# Reading side-chain changes in a minibinder for PqqD

The target is coenzyme PQQ synthesis protein D (PqqD) from Eubacteriales.

Target sequence: MAKSKQENYLDFVPVPNPKNSWSEDDKGIVTIDMVHRGFYASIAQKFFHTPRVSHIALDEYGSFLWKEIDGVQSVGDLARKMKAQFGDKAEPLYDRLVKYMQILHNNEFILFVGKDKVKP

Starting minibinder: QNEFKYYLYELKRVLKEIEGFSNEEKKLLLPVATYEYNQFEDIIYIGNLEYSEDAKKILEYFKKIIKELEKALKED

Modelled complex:
Amino acid sequence: MAKSKQENYLDFVPVPNPKNSWSEDDKGIVTIDMVHRGFYASIAQKFFHTPRVSHIALDEYGSFLWKEIDGVQSVGDLARKMKAQFGDKAEPLYDRLVKYMQILHNNEFILFVGKDKVKP
Amino acid sequence: QNEFKYYLYELKRVLKEIEGFSNEEKKLLLPVATYEYNQFEDIIYIGNLEYSEDAKKILEYFKKIIKELEKALKED
């Protein structure tokens, strides 16, 4: 049933990927240090002269979300916190949160506990 | 901000140099440029940068590079 698929994602537990360091400025904005490794990164560095590390700033929404990601709180727990923090600006609540989380996951900024392999 | 201007400079350079790349280089570069483009769209979204002029130009140059590479590889 369609409800069971959404409930499954809401049960996922994100954790910061330890390969990326991050920092926070005096306004609470998070910057993630994105490390570029691998074959595609090597080609990009050759042709575009891209750096090995990029500094990726999150917006206000993502900065708050990032600091709440702790490997314990589920996506559903985080949704409640996003609603409490941002009110109507969090709407549409689940669609916006899921999209942000998918982007964080696709770029390897987060892992999902029990779904992704964590390397030491 | 300075990282975007540097990236813009490099993308403009690559666009000018595409015809001088070998077919092997173009074959390697097309999937890489596509991956870089998609990743940059993600960066724009999570940073709320859709109104940044430099970010818009970066996307435009990526599209041009990808189109030129696709054209070159089809014509062989």

All structures and outcomes here are computed, so experiments might show different effects on binding.

## Round 1: E10Q/L11M/Y45W

Q: How does the binder fare with E10Q/L11M in helix 1 and Y45W in helix 2?

A: Predicted affinity is far lower than for the starting design, which remains the running best. Unlike E10, binder Q10 neither hydrogen-bonds to target H49 nor packs against target F48. M11 still meets F48, and W45 keeps tyrosine's target partners K99, Y100 and I103. Binder R13 also loses its hydrogen bond to target F47's backbone, so weaker anchoring of helix 1 may be responsible.

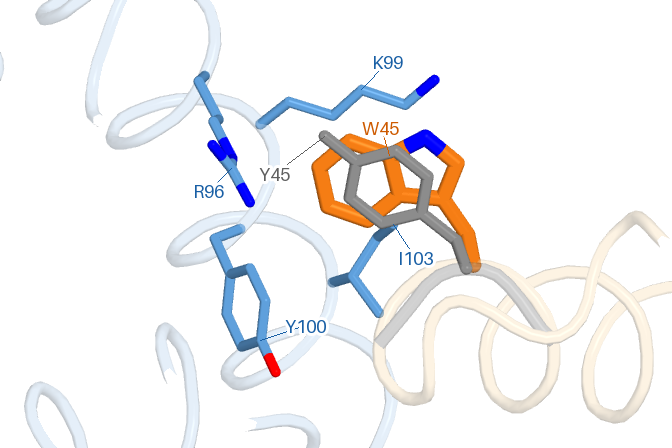
Binder Y45W beside target R96, K99, Y100 and I103, with the old side chain gray, the new one orange and target residues blue. In every panel, a dashed line is a polar contact in that particular model; a bond that most other predictions lack is treated as absent in the text.

## Round 2: L28Q/P31M/G47S

Q: What comes of L28Q/P31M/G47S, all in helix 2?

A: The variant scores level with the running best and is not kept. Binder Q28 retains leucine's contact with target I43 but gives up target F39, which M31 now reaches along with target Y40. Serine adds a hydroxyl at binder position 47 and a hydrogen bond to target A57's backbone. Gains and losses may cancel.

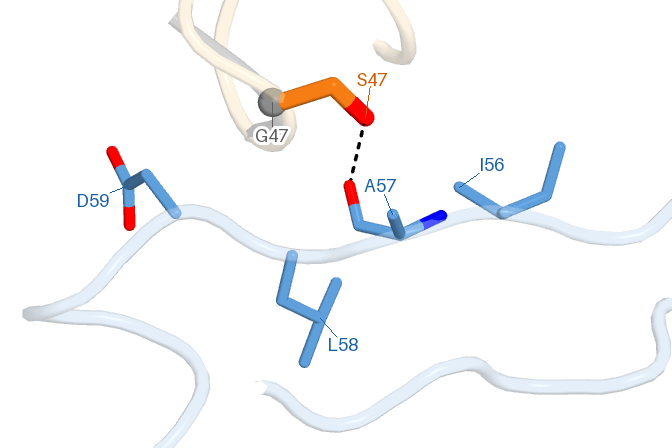
Binder G47S with target I56, A57, L58 and D59.

## Round 3: A33L/I43A/I46T

Q: How does the calculation treat A33L/I43A/I46T in helix 2?

A: It strongly disfavors them and finds no reliable binding arrangement. In the running best, binder A33 only grazes target F48, binder I43 rests on target I56, and binder I46 nestles among target L58, Y100, I103 and F109. Trimming one isoleucine and making the other polar plausibly removes important hydrophobic packing.

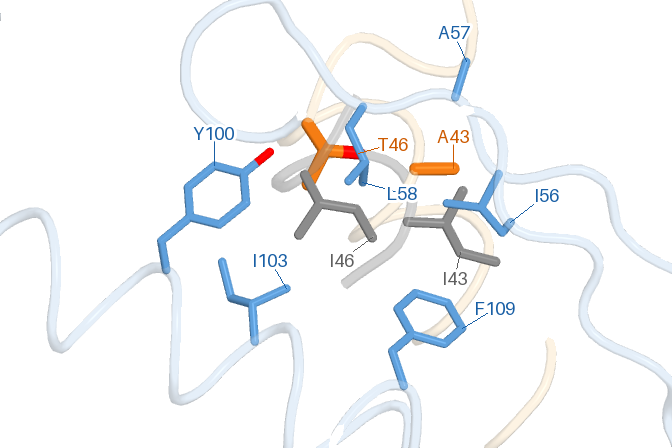
Binder I46T/I43A with target I56, L58, Y100, I103 and F109.

## Round 4: Q39L/D42E/Y45K

Q: Where does Q39L/D42E/Y45K in helix 2 leave predicted affinity?

A: It is about unchanged, and the running best stands. Binder L39 adds target H36 to glutamine's contact with target M34. E42 keeps the hydrogen bond to target N107 but leaves target I103, while K45 holds I103 and drops target K99 and Y100. Binder I46 also loses target L58 and its backbone bond to target D59. The contacts do not explain why these losses are tolerated.

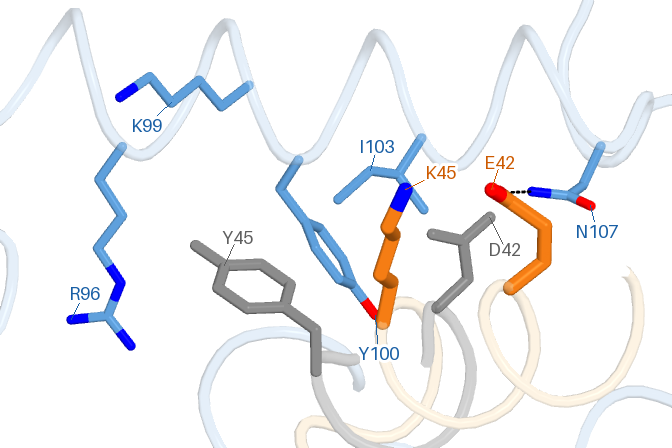
Binder Y45K/D42E with target K99, Y100, I103 and N107.

## Round 5: E10Q/F21Y/I43L

Q: What happens with E10Q in helix 1, F21Y in the following loop and I43L in helix 2?

A: The design scores below the running best. Binder Q10 packs against target F48 and H49 but lacks glutamate's hydrogen bond to H49. Y21 stays on target F47, and L43 adds target F109 to its contact with target I56. The missing bond or leucine's different branching could matter.

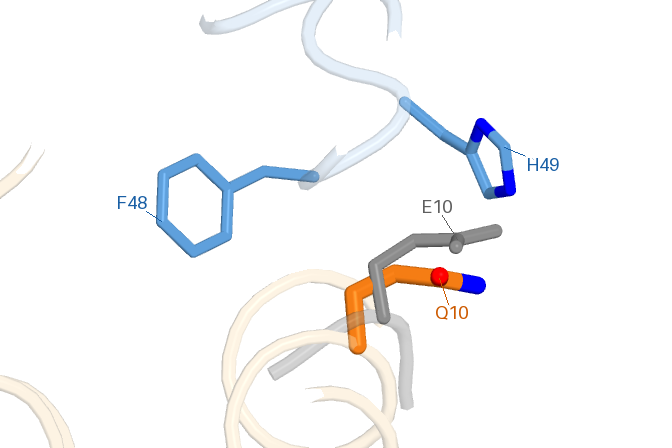
Binder E10Q with target F48 and H49.

## Round 6: R13L/P31T/E36H

Q: What is the effect of R13L in helix 1 with P31T/E36H in helix 2?

A: Predicted affinity is much lower. Binder R13 donates a hydrogen bond to target F47's backbone, whereas leucine's side chain cannot, and L13 has no lasting target contact. T31 and H36 keep their predecessors' respective target partners, Y40 and A44. Losing arginine is the most visible suspect, though it is not tested alone.

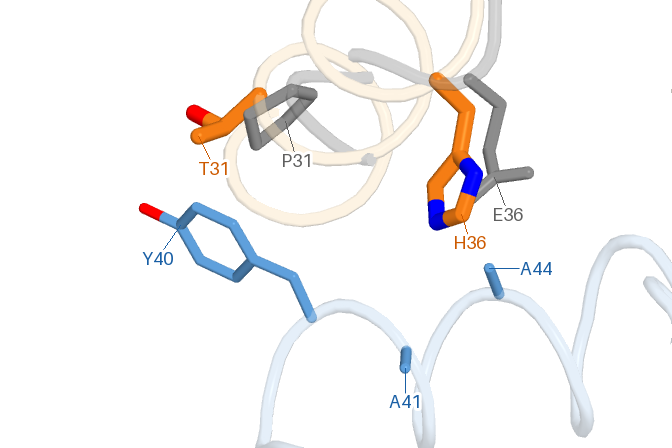
Binder E36H/P31T with target Y40, A41 and A44.

## Round 7: F21A/L29F/I65Y

Q: How do F21A in the loop, L29F in helix 2 and I65Y in helix 3 compare with the running best?

A: The calculation disfavors the set. Binder A21 loses phenylalanine's contact with target F47. F29 keeps leucine's target partners F47 and F48, and Y65 packs against F48, which isoleucine only brushes. However, binder E10 and L11 leave F48, and binder E25 leaves F47. The new rings may displace useful neighbors.

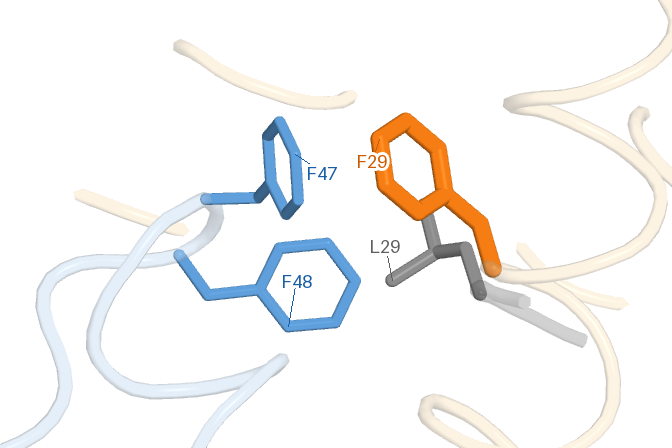
Binder L29F with target F47 and F48.

## Round 8: V14I/E25I/V32L

Q: What follows from V14I in helix 1 and E25I/V32L in helix 2?

A: The variant scores far below the running best, and the binder shifts on the target. Binder position 14 moves from target F48 to F39 and I43, position 25 loses target F47, and position 32 trades target Y40, I43 and A44 for F39. The rearrangement suggests that the original fit has little room for residues larger than the valines.

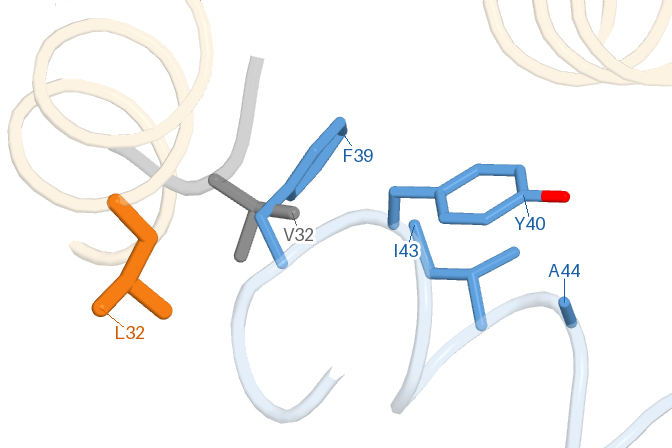
Binder V32L with target F39, Y40, I43 and A44.

## Round 9: E3R/E25I/I46E

Q: What does the model make of E3R in helix 1 with E25I/I46E in helix 2?

A: Predicted affinity is far lower, and the binder cannot be placed with confidence. In the running best, binder E3 skims target H55 and binder E25 lies against target F47. I46E would put a carboxylate among the nonpolar surfaces of target L58, I103 and F109, probably a costly burial.

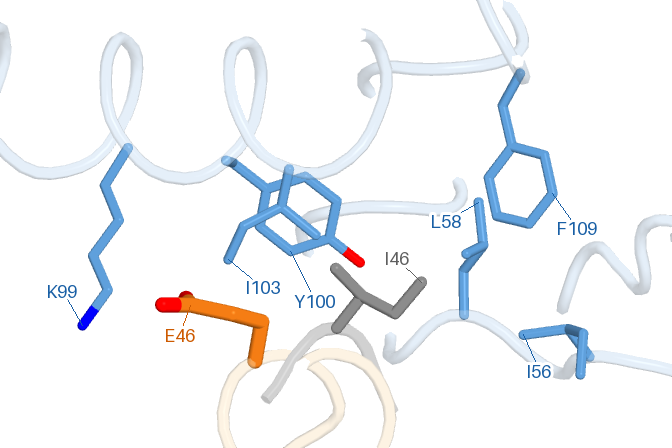
Binder I46E, overlaid on the earlier design's pose, with target L58, Y100, I103 and F109.

## Round 10: Y45P/I46S/F62Y

Q: How does Y45P/I46S in helix 2 perform alongside F62Y in helix 3?

A: It is heavily disfavored by the calculation, with no dependable pose. Proline removes the binder's ring from target K99, Y100 and I103 and may distort the helix. Serine is small and polar for the hydrophobic site of binder I46. F62Y adds a hydroxyl to a ring that previously meets target F48. Any of these could contribute.

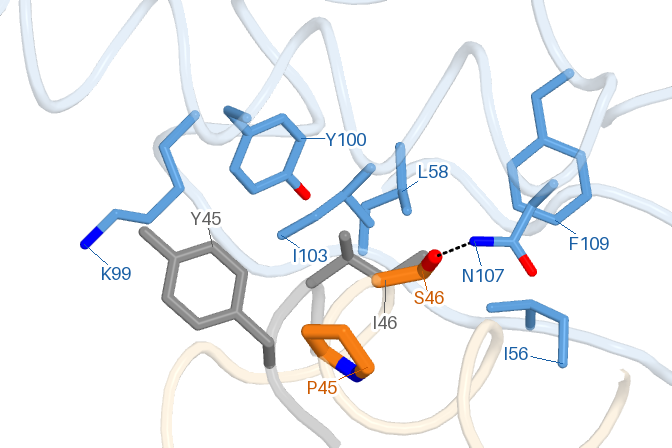
Binder I46S/Y45P with target L58, K99, Y100, I103 and F109.

## Round 11: E10K/L29N/I46V

Q: What results from E10K in helix 1 and L29N/I46V in helix 2?

A: This design scores well below the running best, and its placement is uncertain. E10K reverses the charge of the binder's hydrogen-bond partner for target H49, while L29N makes a contact with target F47 and F48 polar. Valine keeps binder position 46 hydrophobic but may underfill the site. These companions make the cost of valine impossible to separate.

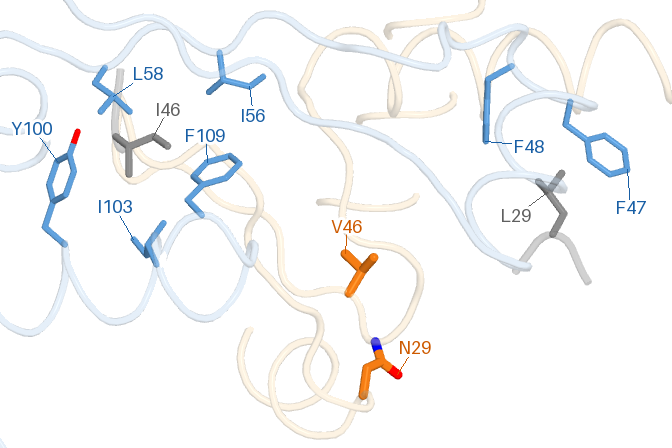
Binder I46V/L29N, overlaid on the earlier design's pose, with target F47, F48, L58, Y100 and I103.

## Round 12: E10Q/E36M/Y45W

Q: What is the outcome of E10Q in helix 1 with E36M/Y45W in helix 2?

A: Predicted affinity is higher, and this becomes the running best. Binder M36 adds target F48 to glutamate's contact with target A44, and its flexible nonpolar chain plausibly suits both. Q10 keeps the hydrogen bond to target H49 this time, and W45 still covers target K99, Y100 and I103. Round 1 shares E10Q/Y45W, so the contrast points to gaining M36, retaining L11, or both.

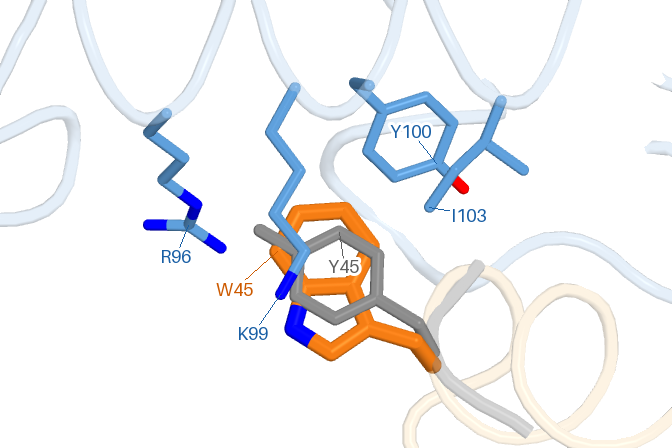
Binder Y45W with target R96, K99, Y100 and I103.

## Round 13: A33Y/Q39M/I43K

Q: How does the new running best respond to A33Y/Q39M/I43K in helix 2?

A: Its predicted affinity ends up far lower. Binder Y33 packs against target F48, while position 39 swaps target M34 for H36. K43 still meets target I56 but brings a charge to a nonpolar partner, a likely mismatch. Binder E3 also loses its packing and backbone hydrogen bond with target H55.

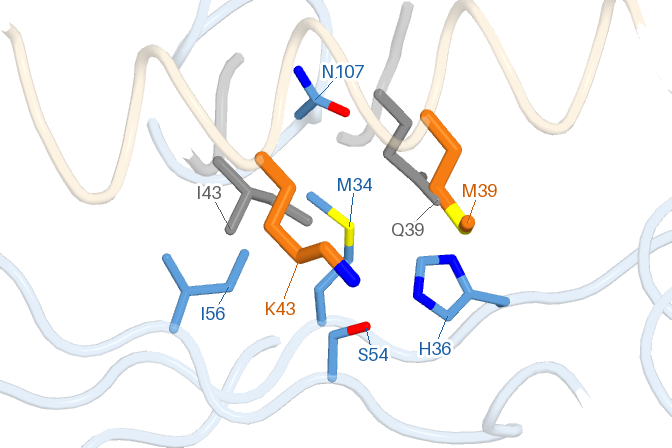
Binder Q39M/I43K with target M34, H36 and I56.

## Round 14: E25L/L28G/A33I

Q: Where does E25L/L28G/A33I in helix 2 stand against the running best?

A: It scores below it. Binder L25 stays on target F47 and I33 gains packing with target F48, but G28 has no side chain to meet target F39 and I43. Glycine may also loosen the helix. Farther away, binder Y7 and Q10 lose their respective hydrogen bonds to target S54 and H49.

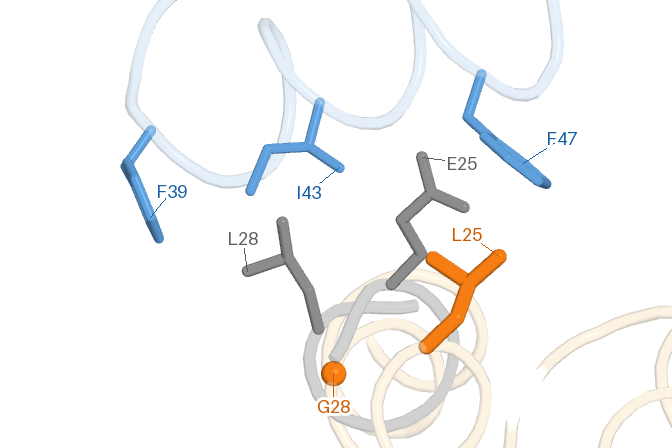
Binder E25L/L28G with target F39, I43 and F47.

## Round 15: Y7L/L28Q/Y35F

Q: What do Y7L in helix 1 and L28Q/Y35F in helix 2 do?

A: They are favored by the calculation, and all carry forward as the running best. Binder L7 only grazes target T50, giving up tyrosine's packing on target T50 and P51 and its hydrogen bond to target S54. Q28 loosens its hold on target F39 and I43, while F35 stays against target Y40. Elsewhere, binder E3 gains a hydrogen bond to target H55 and binder L29 regains target F48. The binder may seat better overall, but the changed residues' own contacts do not explain the gain.

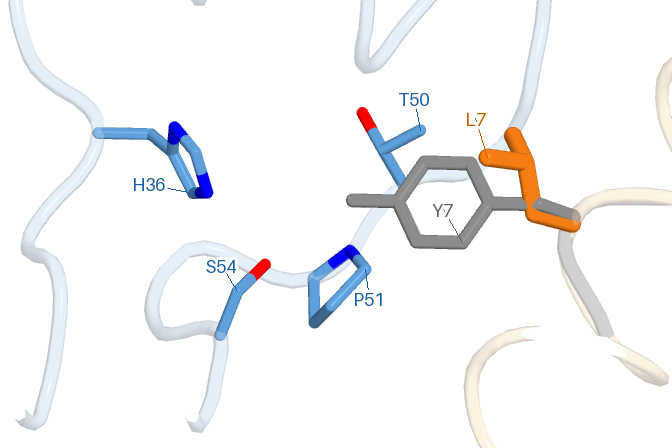
Binder Y7L with target H36, T50, P51 and S54.

## Round 16: E25D/M36E/G47I

Q: How is E25D/M36E/G47I in helix 2 judged?

A: The calculation disfavors it by a wide margin. The shorter binder D25 loses target F47. Back as glutamate, binder position 36 leaves target A44 and F48 for Y40. I47, like glycine, makes only glancing contact near target A57. Reduced cover of target F47 and F48 is a plausible cause, consistent with round 12.

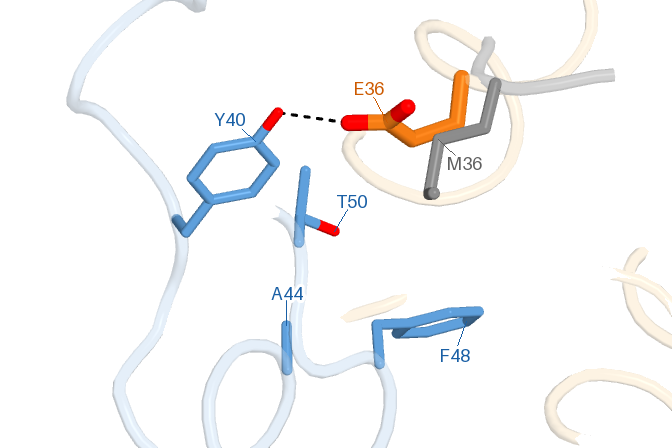
Binder M36E with target Y40, A44, F48 and T50.

## Round 17: A33S/D42Q/W45Y

Q: What difference does A33S/D42Q/W45Y in helix 2 make?

A: Predicted affinity is essentially the same, so the running best stays. Binder S33 just brushes target F48. Q42 keeps aspartate's contacts with target I103 and N107 and adds a hydrogen bond to target N106. Y45 retains target K99 and I103 but loses Y100. As in round 4, positions 42 and 45 appear adaptable.

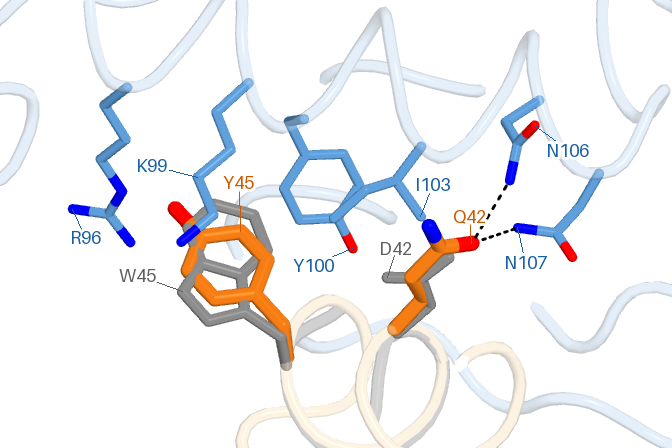
Binder W45Y/D42Q with target K99, Y100, I103, N106 and N107.

## The overall best design

The round 15 design carries Y7L/E10Q/L28Q/Y35F/E36M/Y45W. Its predicted affinity is higher than the starting design's, and its interface is modelled with confidence.

Final minibinder: QNEFKYLLYQLKRVLKEIEGFSNEEKKQLLPVATFMYNQFEDIIWIGNLEYSEDAKKILEYFKKIIKELEKALKED

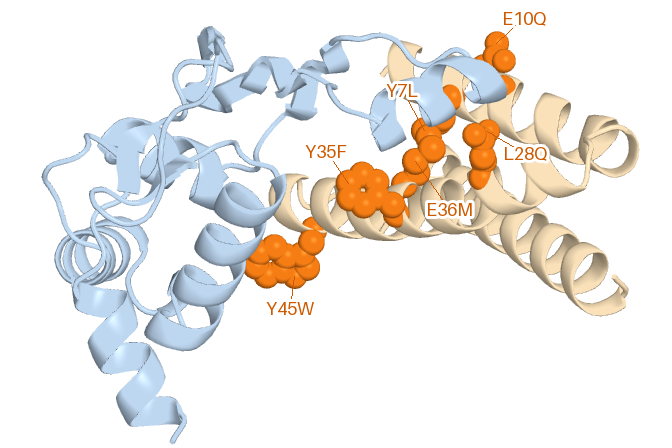
The whole final complex, with the target pale blue, the binder pale orange and side chains that differ from the start as orange spheres.

## What PqqD wants from a binder

Because the changes come in groups, each preference is an inference. The predictions favor nonpolar cover for target F47 and F48, supplied by binder L11, V14, F21, L29 and M36, with a compact V32 against target Y40, I43 and A44. They also favor isoleucine at binder positions 43 and 46, facing target I56 and the L58/Y100/I103 patch. Every variant replacing I46 lacks a reliable pose.

Around these patches, the predictions favor hydrogen-bonding side chains: binder E3 for target H55, Q10 or E10 for target H49, R13 for target F47's backbone, and D, E or Q at position 42 for target N107. Binder E25 is worth keeping against target F47, since every set replacing it scores lower. Position 45 accepts W, Y or K, and the favored design has L7, Q28 and F35.

The calculations argue against smaller, polar or charged replacements for binder I43 and I46, larger residues at positions 14 and 32, and glycine at 28 or proline at 45. Added contacts alone do not ensure higher predicted affinity, so check whether each change leaves the existing hydrophobic packing in place.